# Fitting a helical minibinder to a KTSC domain

This site on a KTSC domain-containing protein poses a problem of mixed chemistry. A helix, short strands and loops place aromatic and aliphatic groups beside amides and charges. A binder has to cover the greasy surface while compensating any polar group that it strips of water.

Target sequence: MRVIDTIPHPSMSIQIFLWNNKYIVKFEAGPMEQHFKFPVEDIPSLEHLKNIINTDFIEKVRIRFNDMYQQLIDINFGKPTNS

Starting minibinder, 94 residues: SERRRRLFERRMNFFNFILERSLDRRAKRLGISRAEAERRYGRAMERARRRFERRLEQLADLDPARVAALMMEVLRSEGFEEAARINRAWLRTQ

The predicted pose of the binder on its target:
């Protein structure tokens, strides 16, 4: 798996990989990740992919991380409650 | 080094995520738009971000536990008490 590009963002790490004939776009925020896979044959160019991963797409990913983080909070990040 | 730069960026990204989530939650609780919440609290968020960045730059090894403690300290000092409280459990995993 090879990182071929990144997309700068203040709240998330956004990396693009090329693996098994797919573009993989990985979003990371702390203990959470979201991945989106696009067959290379469906994407004319890396530039086109980066146009698809636009401001609206990214904002929706950020908002979904809020719910994922709440889910971790609700289970105390897997730790027993013993303070 | 390049490793340090990447770690630094990841720590800044997560801190920024925490601030953005806090703003979303405040907007929901107060029944105001995200834009209005940014107008009310954006300066405090920027101060918190700058303070965290300055303190993070001073850490030699970006140790996870020290970074988590720093996040909690800055959040509390800049008035983001709920965010600081919530992340206490995360700190204990570091």
């Amino acid at each position: 798996m090879r990182v071929i590009d990144t997309i700068p963002h203040p709240s998330m790490s956004i990396q693009i990989f090329l693996w098994n004939n797919k573009y993989i776009v990985k979003f990371e925020a702390g203990p959470m990740e979201q991945h989106f896979k696009f067959p290379v044959e469906d994407i004319p160019s890396l530039e086109h992919l980066k146009n698809i991963i636009n401001t609206d797409f990214i904002e929706k990913v950020r908002i979904r991380f809020n719910d994922m983080y709440q889910q971790l909070i609700d289970i105390n990040f897997g730790k027993p409650t013993n303070s | 080094s390049e490793r340090r730069r990447r770690l630094f960026e990841r720590r800044m990204n997560f801190f920024n995520f925490i601030l953005e989530r806090s703003l979303d939650r405040r907007a929901k609780r107060l029944g105001i738009s995200r834009a209005e919440a940014e107008r009310r609290y954006g300066r405090a968020m920027e101060r918190a971000r700058r303070r965290f960045e300055r303190r993070l730059e001073q850490l030699a090894d970006l140790d996870p536990a020290r970074v988590a403690a720093l996040m909690m300290e800055v959040l509390r000092s800049e008035g983001f008490e709920e965010a600081a409280r919530i992340n206490r459990a995360w700190l204990r995993t570091q």

All structures and changes in binding described here were computed, and none was measured experimentally.

In the starting model, the binder's first helix laid Phe14, Phe17 and Arg21 against target Tyr69 and its surroundings, while Arg10 and Asp24 formed salt bridges with target Glu28 and Arg62, respectively. The fourth helix met target Ile73, Phe77 and Lys79. Each variant was made from the current lead, meaning the best design so far. Residues belong to the binder unless labelled as the target's.

## 1. Met12→Ser/Phe14→Tyr

In predicted binding, Met12→Ser/Phe14→Tyr was a large step backward from the starting design. Met12 had only grazed target Pro10, whereas Phe14 had rested on target Ala29, Gly30, Pro31 and Tyr69. The variant could not be placed reliably on the target, so no new contacts showed which swap was responsible.

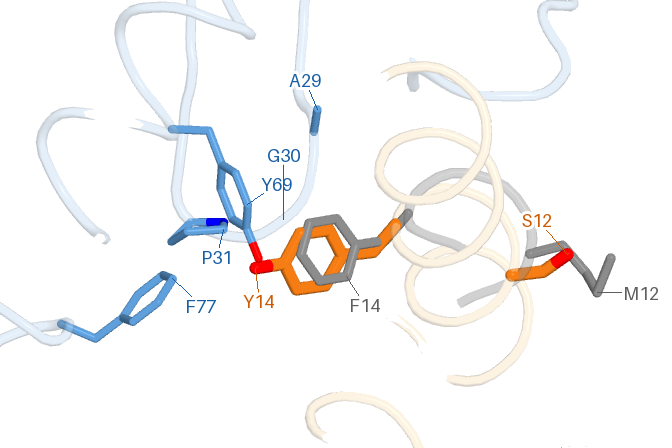
Met12→Ser/Phe14→Tyr, with old side chains in gray, new ones in orange, and target residues including Ala29, Pro31 and Tyr69 in blue. These views use one predicted model apiece and draw its polar contacts as dashes; the discussion ignores those that don't recur across predictions.

## 2. Phe17→Ile/Ala89→Ile

The Phe17→Ile/Ala89→Ile variant, modelled with the target, appeared to be a far weaker binder. Phe17 had contacted target Ala29, Met32, Phe65, Asn66 and Tyr69, and Ala89 had met target Phe77. No dependable complex emerged. A branched isoleucine may have filled the flat ring's space poorly, although added bulk at position 89 could also have mattered.

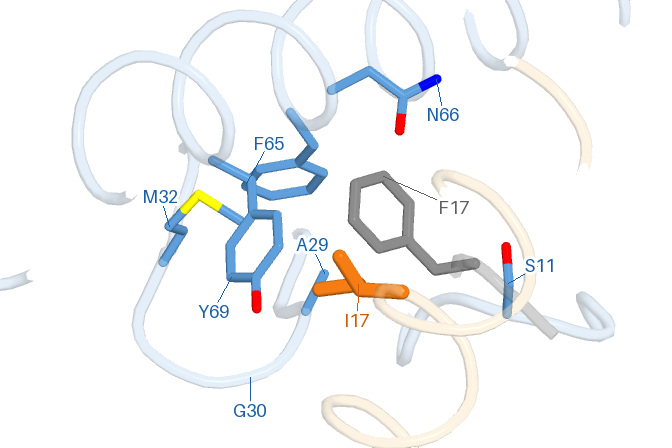
Phe17→Ile among target Ala29, Met32, Phe65, Asn66 and Tyr69.

## 3. Phe17→Ser/Arg21→Gln

For the binder carrying Phe17→Ser/Arg21→Gln, computed association was strongly disfavored relative to the current lead. Serine removed the ring at position 17, and glutamine replaced an arginine that had lain along target Asn66 and Tyr69 and hydrogen-bonded to target Gln70. The binder's placement became uncertain, plausibly because too much buried surface was lost from one helical face.

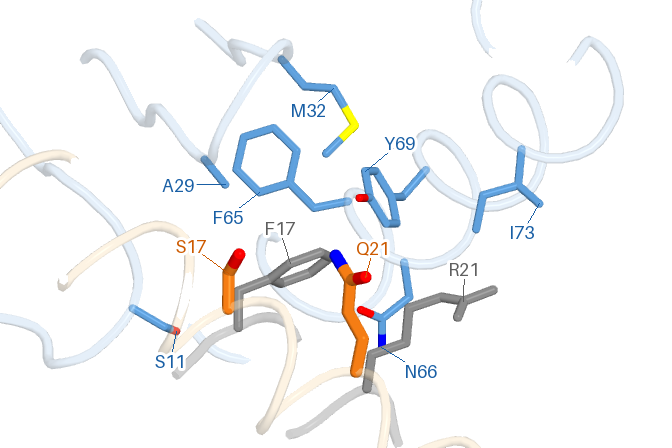
Phe17→Ser/Arg21→Gln with target Met32, Phe65, Asn66, Tyr69 and Ile73.

## 4. Thr93→Arg

After Thr93→Arg, predicted affinity was about level with the current lead, and the swap was not kept. Threonine had leaned on target Lys79, which arginine only brushed, while Asn87 gained packing against target Tyr69. This position near the binder's end seemed to contribute little.

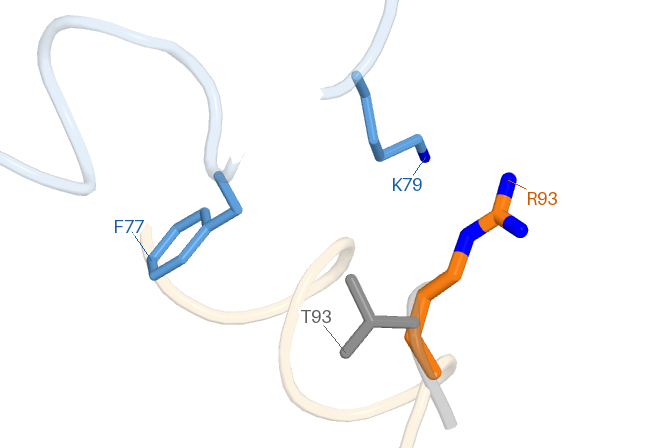
Thr93→Arg beside target Phe77 and Lys79.

## 5. Arg10→His/Asn13→Phe

The Arg10→His/Asn13→Phe variant was expected to bind far less tightly than the current lead. Arg10 had paired with target Glu28, and Asn13 had sat against target Ser11 and Met12. The new complex was too uncertain to interpret. Histidine, shorter and mostly neutral, would probably weaken the salt bridge, and a rigid phenyl ring might fit the target loop badly.

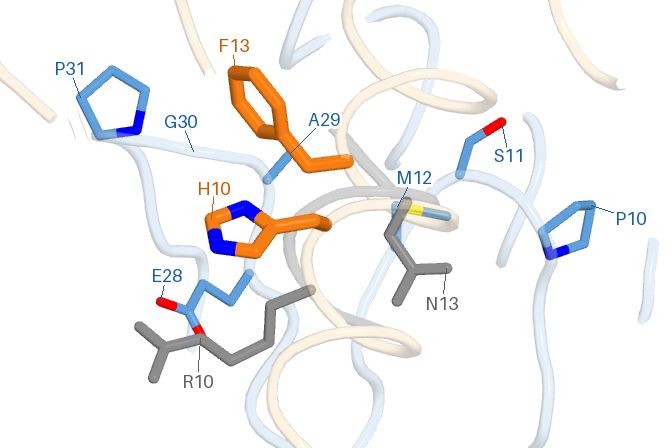
Arg10→His/Asn13→Phe laid onto the earlier design's pose, near target Ser11, Met12 and Glu28.

## 6. Ile86→Leu

In terms of computed binding, Ile86→Leu was neither a gain nor a loss. Both isomers packed against target Ile73, suggesting that this contact did not depend on where the side chain branched. Arg21 gained a hydrogen bond to the backbone of target Asn66, without evident benefit. The starting design remained the lead.

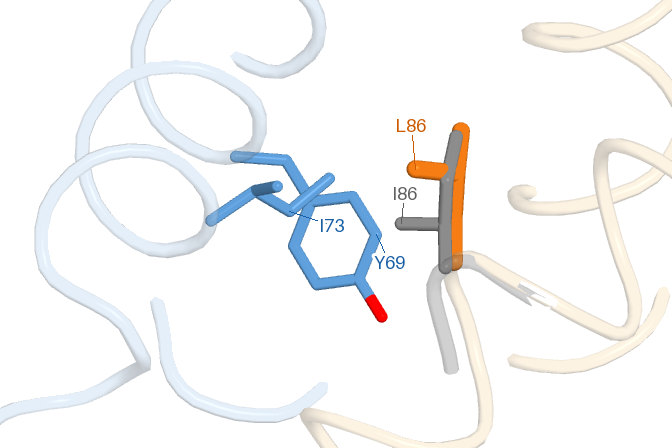
Ile86→Leu next to target Tyr69 and Ile73.

## 7. Arg21→Tyr/Arg34→His

Modelled in the complex, the Arg21→Tyr/Arg34→His variant seemed a weaker binder than the current lead. Tyr21 preserved the packing on target Asn66 and Tyr69 and the hydrogen bond to target Gln70, and also reached target Ile73. On the second helix, His34 removed a positive charge close to target Arg62 and scarcely contacted that residue. Both changes looked helpful, so the contacts did not explain the loss.

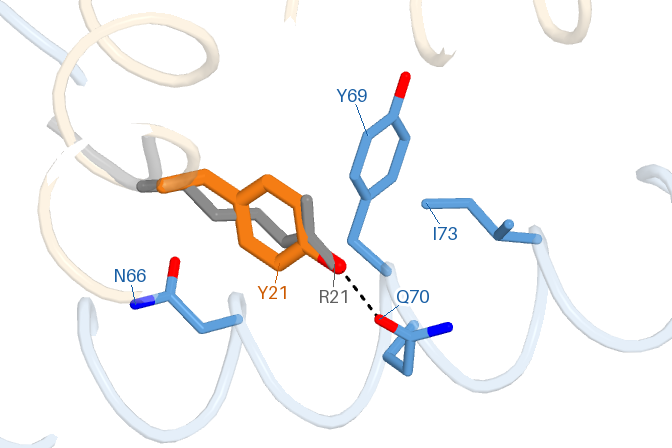
Arg21→Tyr facing target Asn66, Tyr69, Gln70 and Ile73.

## 8. Arg21→Phe/Ile86→Gln

With Arg21→Phe/Ile86→Gln, predicted association was favored over the current lead. Phe21 gave up arginine's hydrogen bond but lay across target Asn66, Tyr69, Gln70 and Ile73. Gln86 still touched target Ile73, while target Lys79 lost both its packing with Thr93 and the nearby like charge of Arg92. Broader nonpolar coverage of the target helix may have helped, although neither swap was tested alone. Both were carried forward.

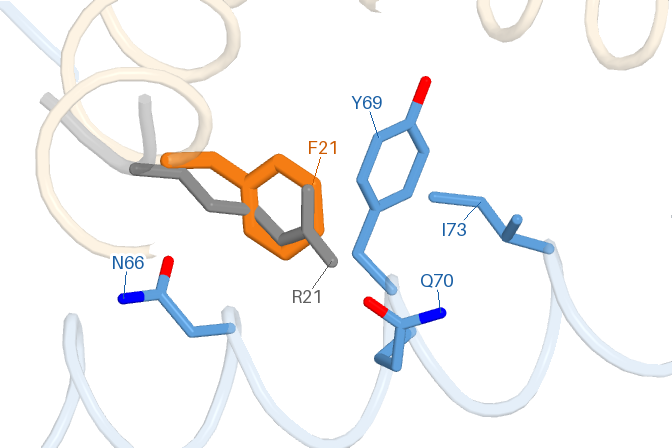
Arg21→Phe facing target Asn66, Tyr69, Gln70 and Ile73.

## 9. Phe14→Tyr/Ala89→Val

After Phe14→Tyr/Ala89→Val, computed affinity roughly matched that of the current lead, which stayed in place. Tyr14 lost contact with target Ala29, kept target Gly30, Pro31 and Tyr69, and hydrogen-bonded to the last. Val89 reached target Tyr69 as well as Phe77, but Arg92 lost its backbone hydrogen bond to target Lys79. Tyrosine's acceptance here cast suspicion on Ser12 in variant 1, though the backgrounds differed.

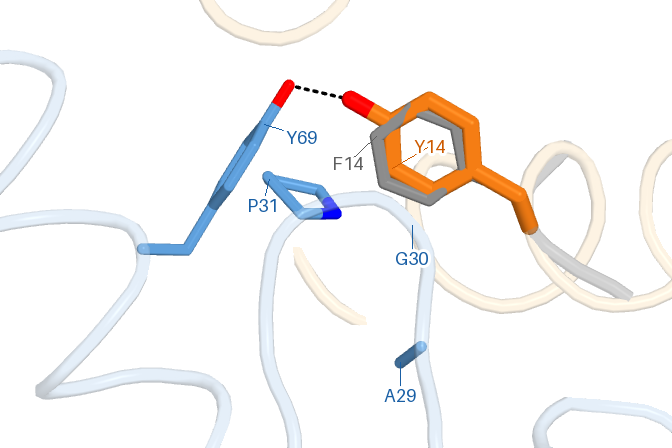
Phe14→Tyr with target Ala29, Gly30, Pro31 and Tyr69.

## 10. Phe21→Leu/Asp24→Tyr

The Phe21→Leu/Asp24→Tyr variant was predicted to bind much less tightly than the current lead. Leu21 retained target Asn66 and Tyr69 but fell short of target Gln70 and Ile73. Tyr24 merely skimmed target Asn66, forfeiting aspartate's hydrogen bond there and its salt bridge with target Arg62. Losing packing and charge pairing together probably accounted for the drop.

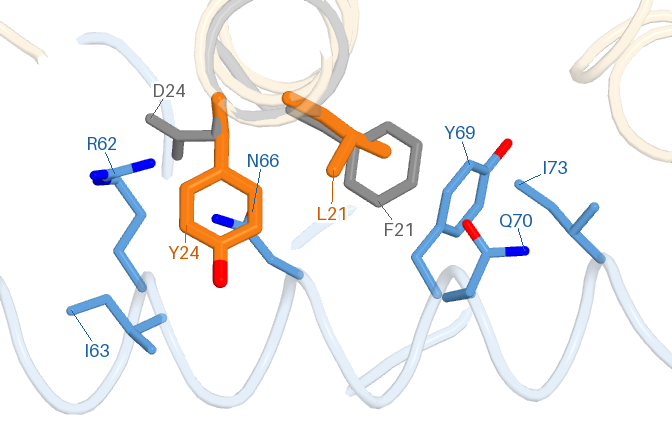
Phe21→Leu/Asp24→Tyr along target Arg62, Asn66, Tyr69, Gln70 and Ile73.

## 11. Asn13→Arg

In modelled binding, Asn13→Arg was an improvement over the current lead and was kept. Asparagine had contacted target Ser11 and Met12, and arginine extended this to target Pro10 and Ser13. No salt bridge appeared, so the benefit likely came from a long, flexible side chain lying along the loop. The gain came even though Ala89 left target Phe77 and Arg92 lost its backbone hydrogen bond to target Lys79.

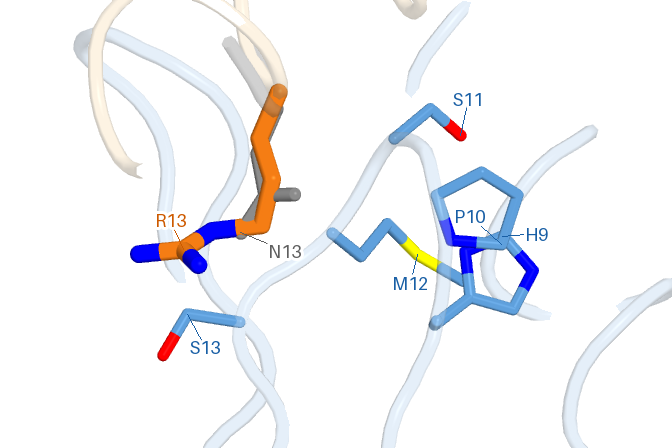
Asn13→Arg beside target His9, Pro10, Ser11, Met12 and Ser13.

## 12. Phe14→Gln/Phe21→Tyr

The Phe14→Gln/Phe21→Tyr variant came out of modelling as a weaker binder than the current lead. Gln14 made no lasting contact where phenylalanine had covered target Gly30, Pro31 and Tyr69. Tyr21 exchanged packing on target Gln70 for a hydrogen bond. New contacts, including a salt bridge from Glu20 to target Arg62, did not compensate. The missing ring was a plausible cause, but Tyr21 had now featured in two losses.

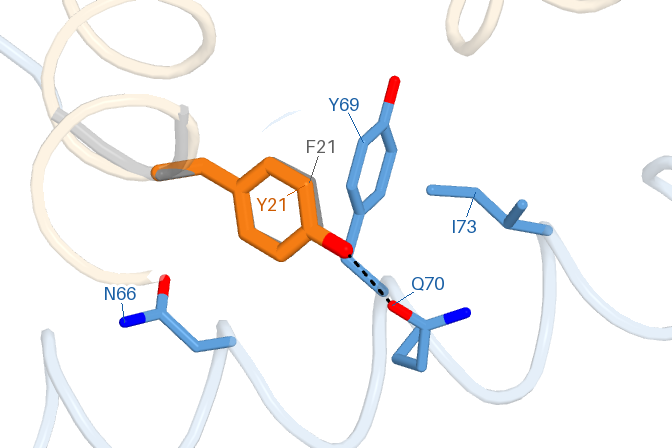
Phe21→Tyr with target Asn66, Tyr69, Gln70 and Ile73.

## 13. Asn16→Met/Arg92→Met

For the binder carrying Asn16→Met/Arg92→Met, predicted association was on par with the current lead. Met16 stayed against target Pro10 and Ser11 but lost asparagine's hydrogen bond to the proline's backbone. Met92 removed a like charge near target Lys79 and found no stable partner. A small cost and a small relief may have cancelled, and neither swap was retained.

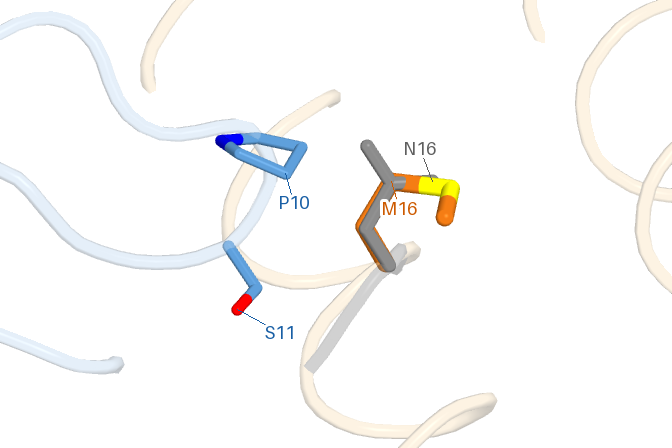
Asn16→Met next to target Pro10 and Ser11.

## 14. Thr93→Ala

After Thr93→Ala, expected affinity was essentially unchanged, and threonine stayed. It had no persistent target contact in this lead, and alanine only grazed target Lys79. As in variant 4, the position appeared tolerant.

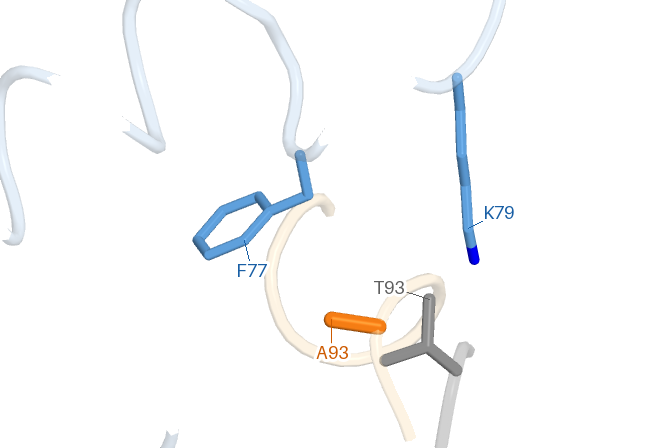
Thr93→Ala near target Phe77 and Lys79.

## 15. Gln86→Asp/Asn87→His

The Gln86→Asp/Asn87→His variant was predicted to bind more tightly than the current lead, and both swaps were adopted. Asp86 rested on target Ile73 as glutamine had, and His87, like asparagine, made only glancing contact with target Tyr69. These unchanged contacts left the gain unexplained.

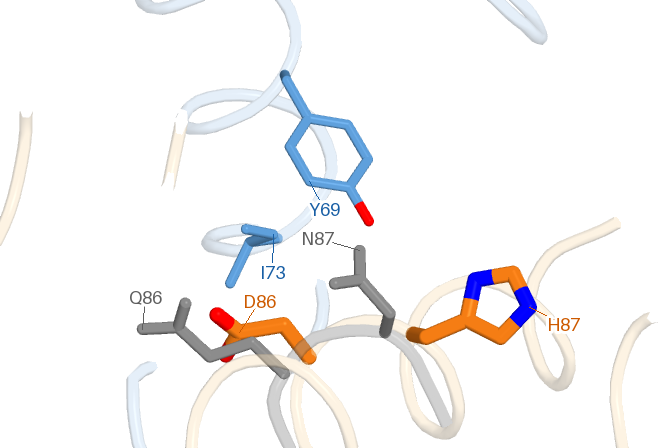
Gln86→Asp/Asn87→His beside target Tyr69 and Ile73.

## 16. Glu20→Asp/Phe21→Leu

In computed binding, Glu20→Asp/Phe21→Leu was a step backward from the current lead. Asp20 packed against target Arg62, which glutamate had hardly touched, but Leu21 again lost target Gln70 and Ile73. New contacts from Ile18 to target Tyr69 and Thr93 to target Asn76 did not make up the difference. The pattern suggested that leucine covered too little of the target helix, though it was never tried alone.

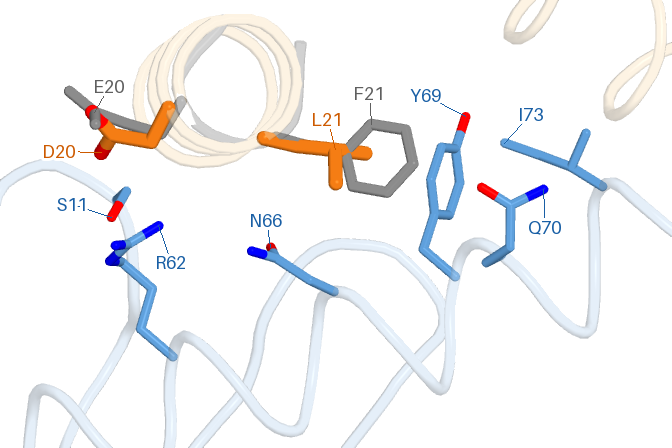
Glu20→Asp/Phe21→Leu with target Arg62, Asn66, Tyr69, Gln70 and Ile73.

## The resulting design

Variant 15 was the best overall, differing from the start by Asn13→Arg/Arg21→Phe/Ile86→Asp/Asn87→His. Its predicted binding was far better than the starting design's, and its interface was modelled with confidence.

Final sequence: SERRRRLFERRMRFFNFILEFSLDRRAKRLGISRAEAERRYGRAMERARRRFERRLEQLADLDPARVAALMMEVLRSEGFEEAARDHRAWLRTQ

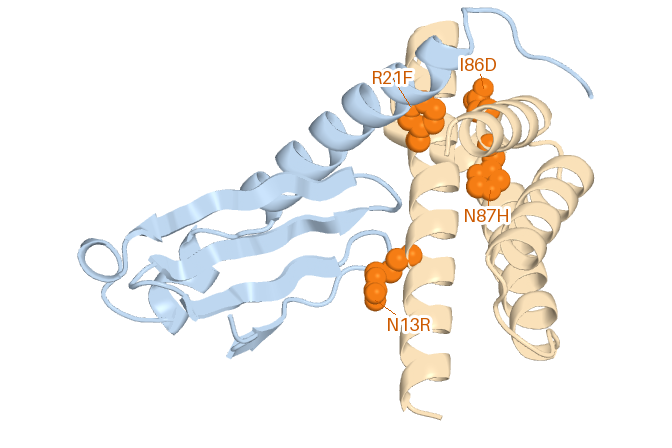
The whole final complex, with the target in pale blue, the binder in pale orange and side chains that differ from the start as orange spheres.

## What this target wants from a binder

The predictions favored an aromatic stripe on the first helix, with Phe14, Phe17 and Phe21 gathered around target Tyr69. Phe14 covered target Gly30 and Pro31, Phe17 reached target Met32 and Phe65, and Phe21 extended to target Ile73. Charge pairs flanked this stripe, Arg10 with target Glu28 and Asp24 with target Arg62. A long arginine at position 13, lying along target Pro10 to Ser13, was the only gain traced to a single swap.

The fourth helix was more permissive. Trp90, never varied, finished against target Pro31 and Leu72. Position 86 accepted nonpolar and polar side chains, Asp86 and His87 were favored as a pair, and position 93 mattered little.

The predictions argued against removing any of the three rings, giving up either salt bridge, or placing tyrosine at position 21, although each warning rested on paired swaps. They favored keeping broad aromatic contact in the middle of the site and complementary charges at its edges.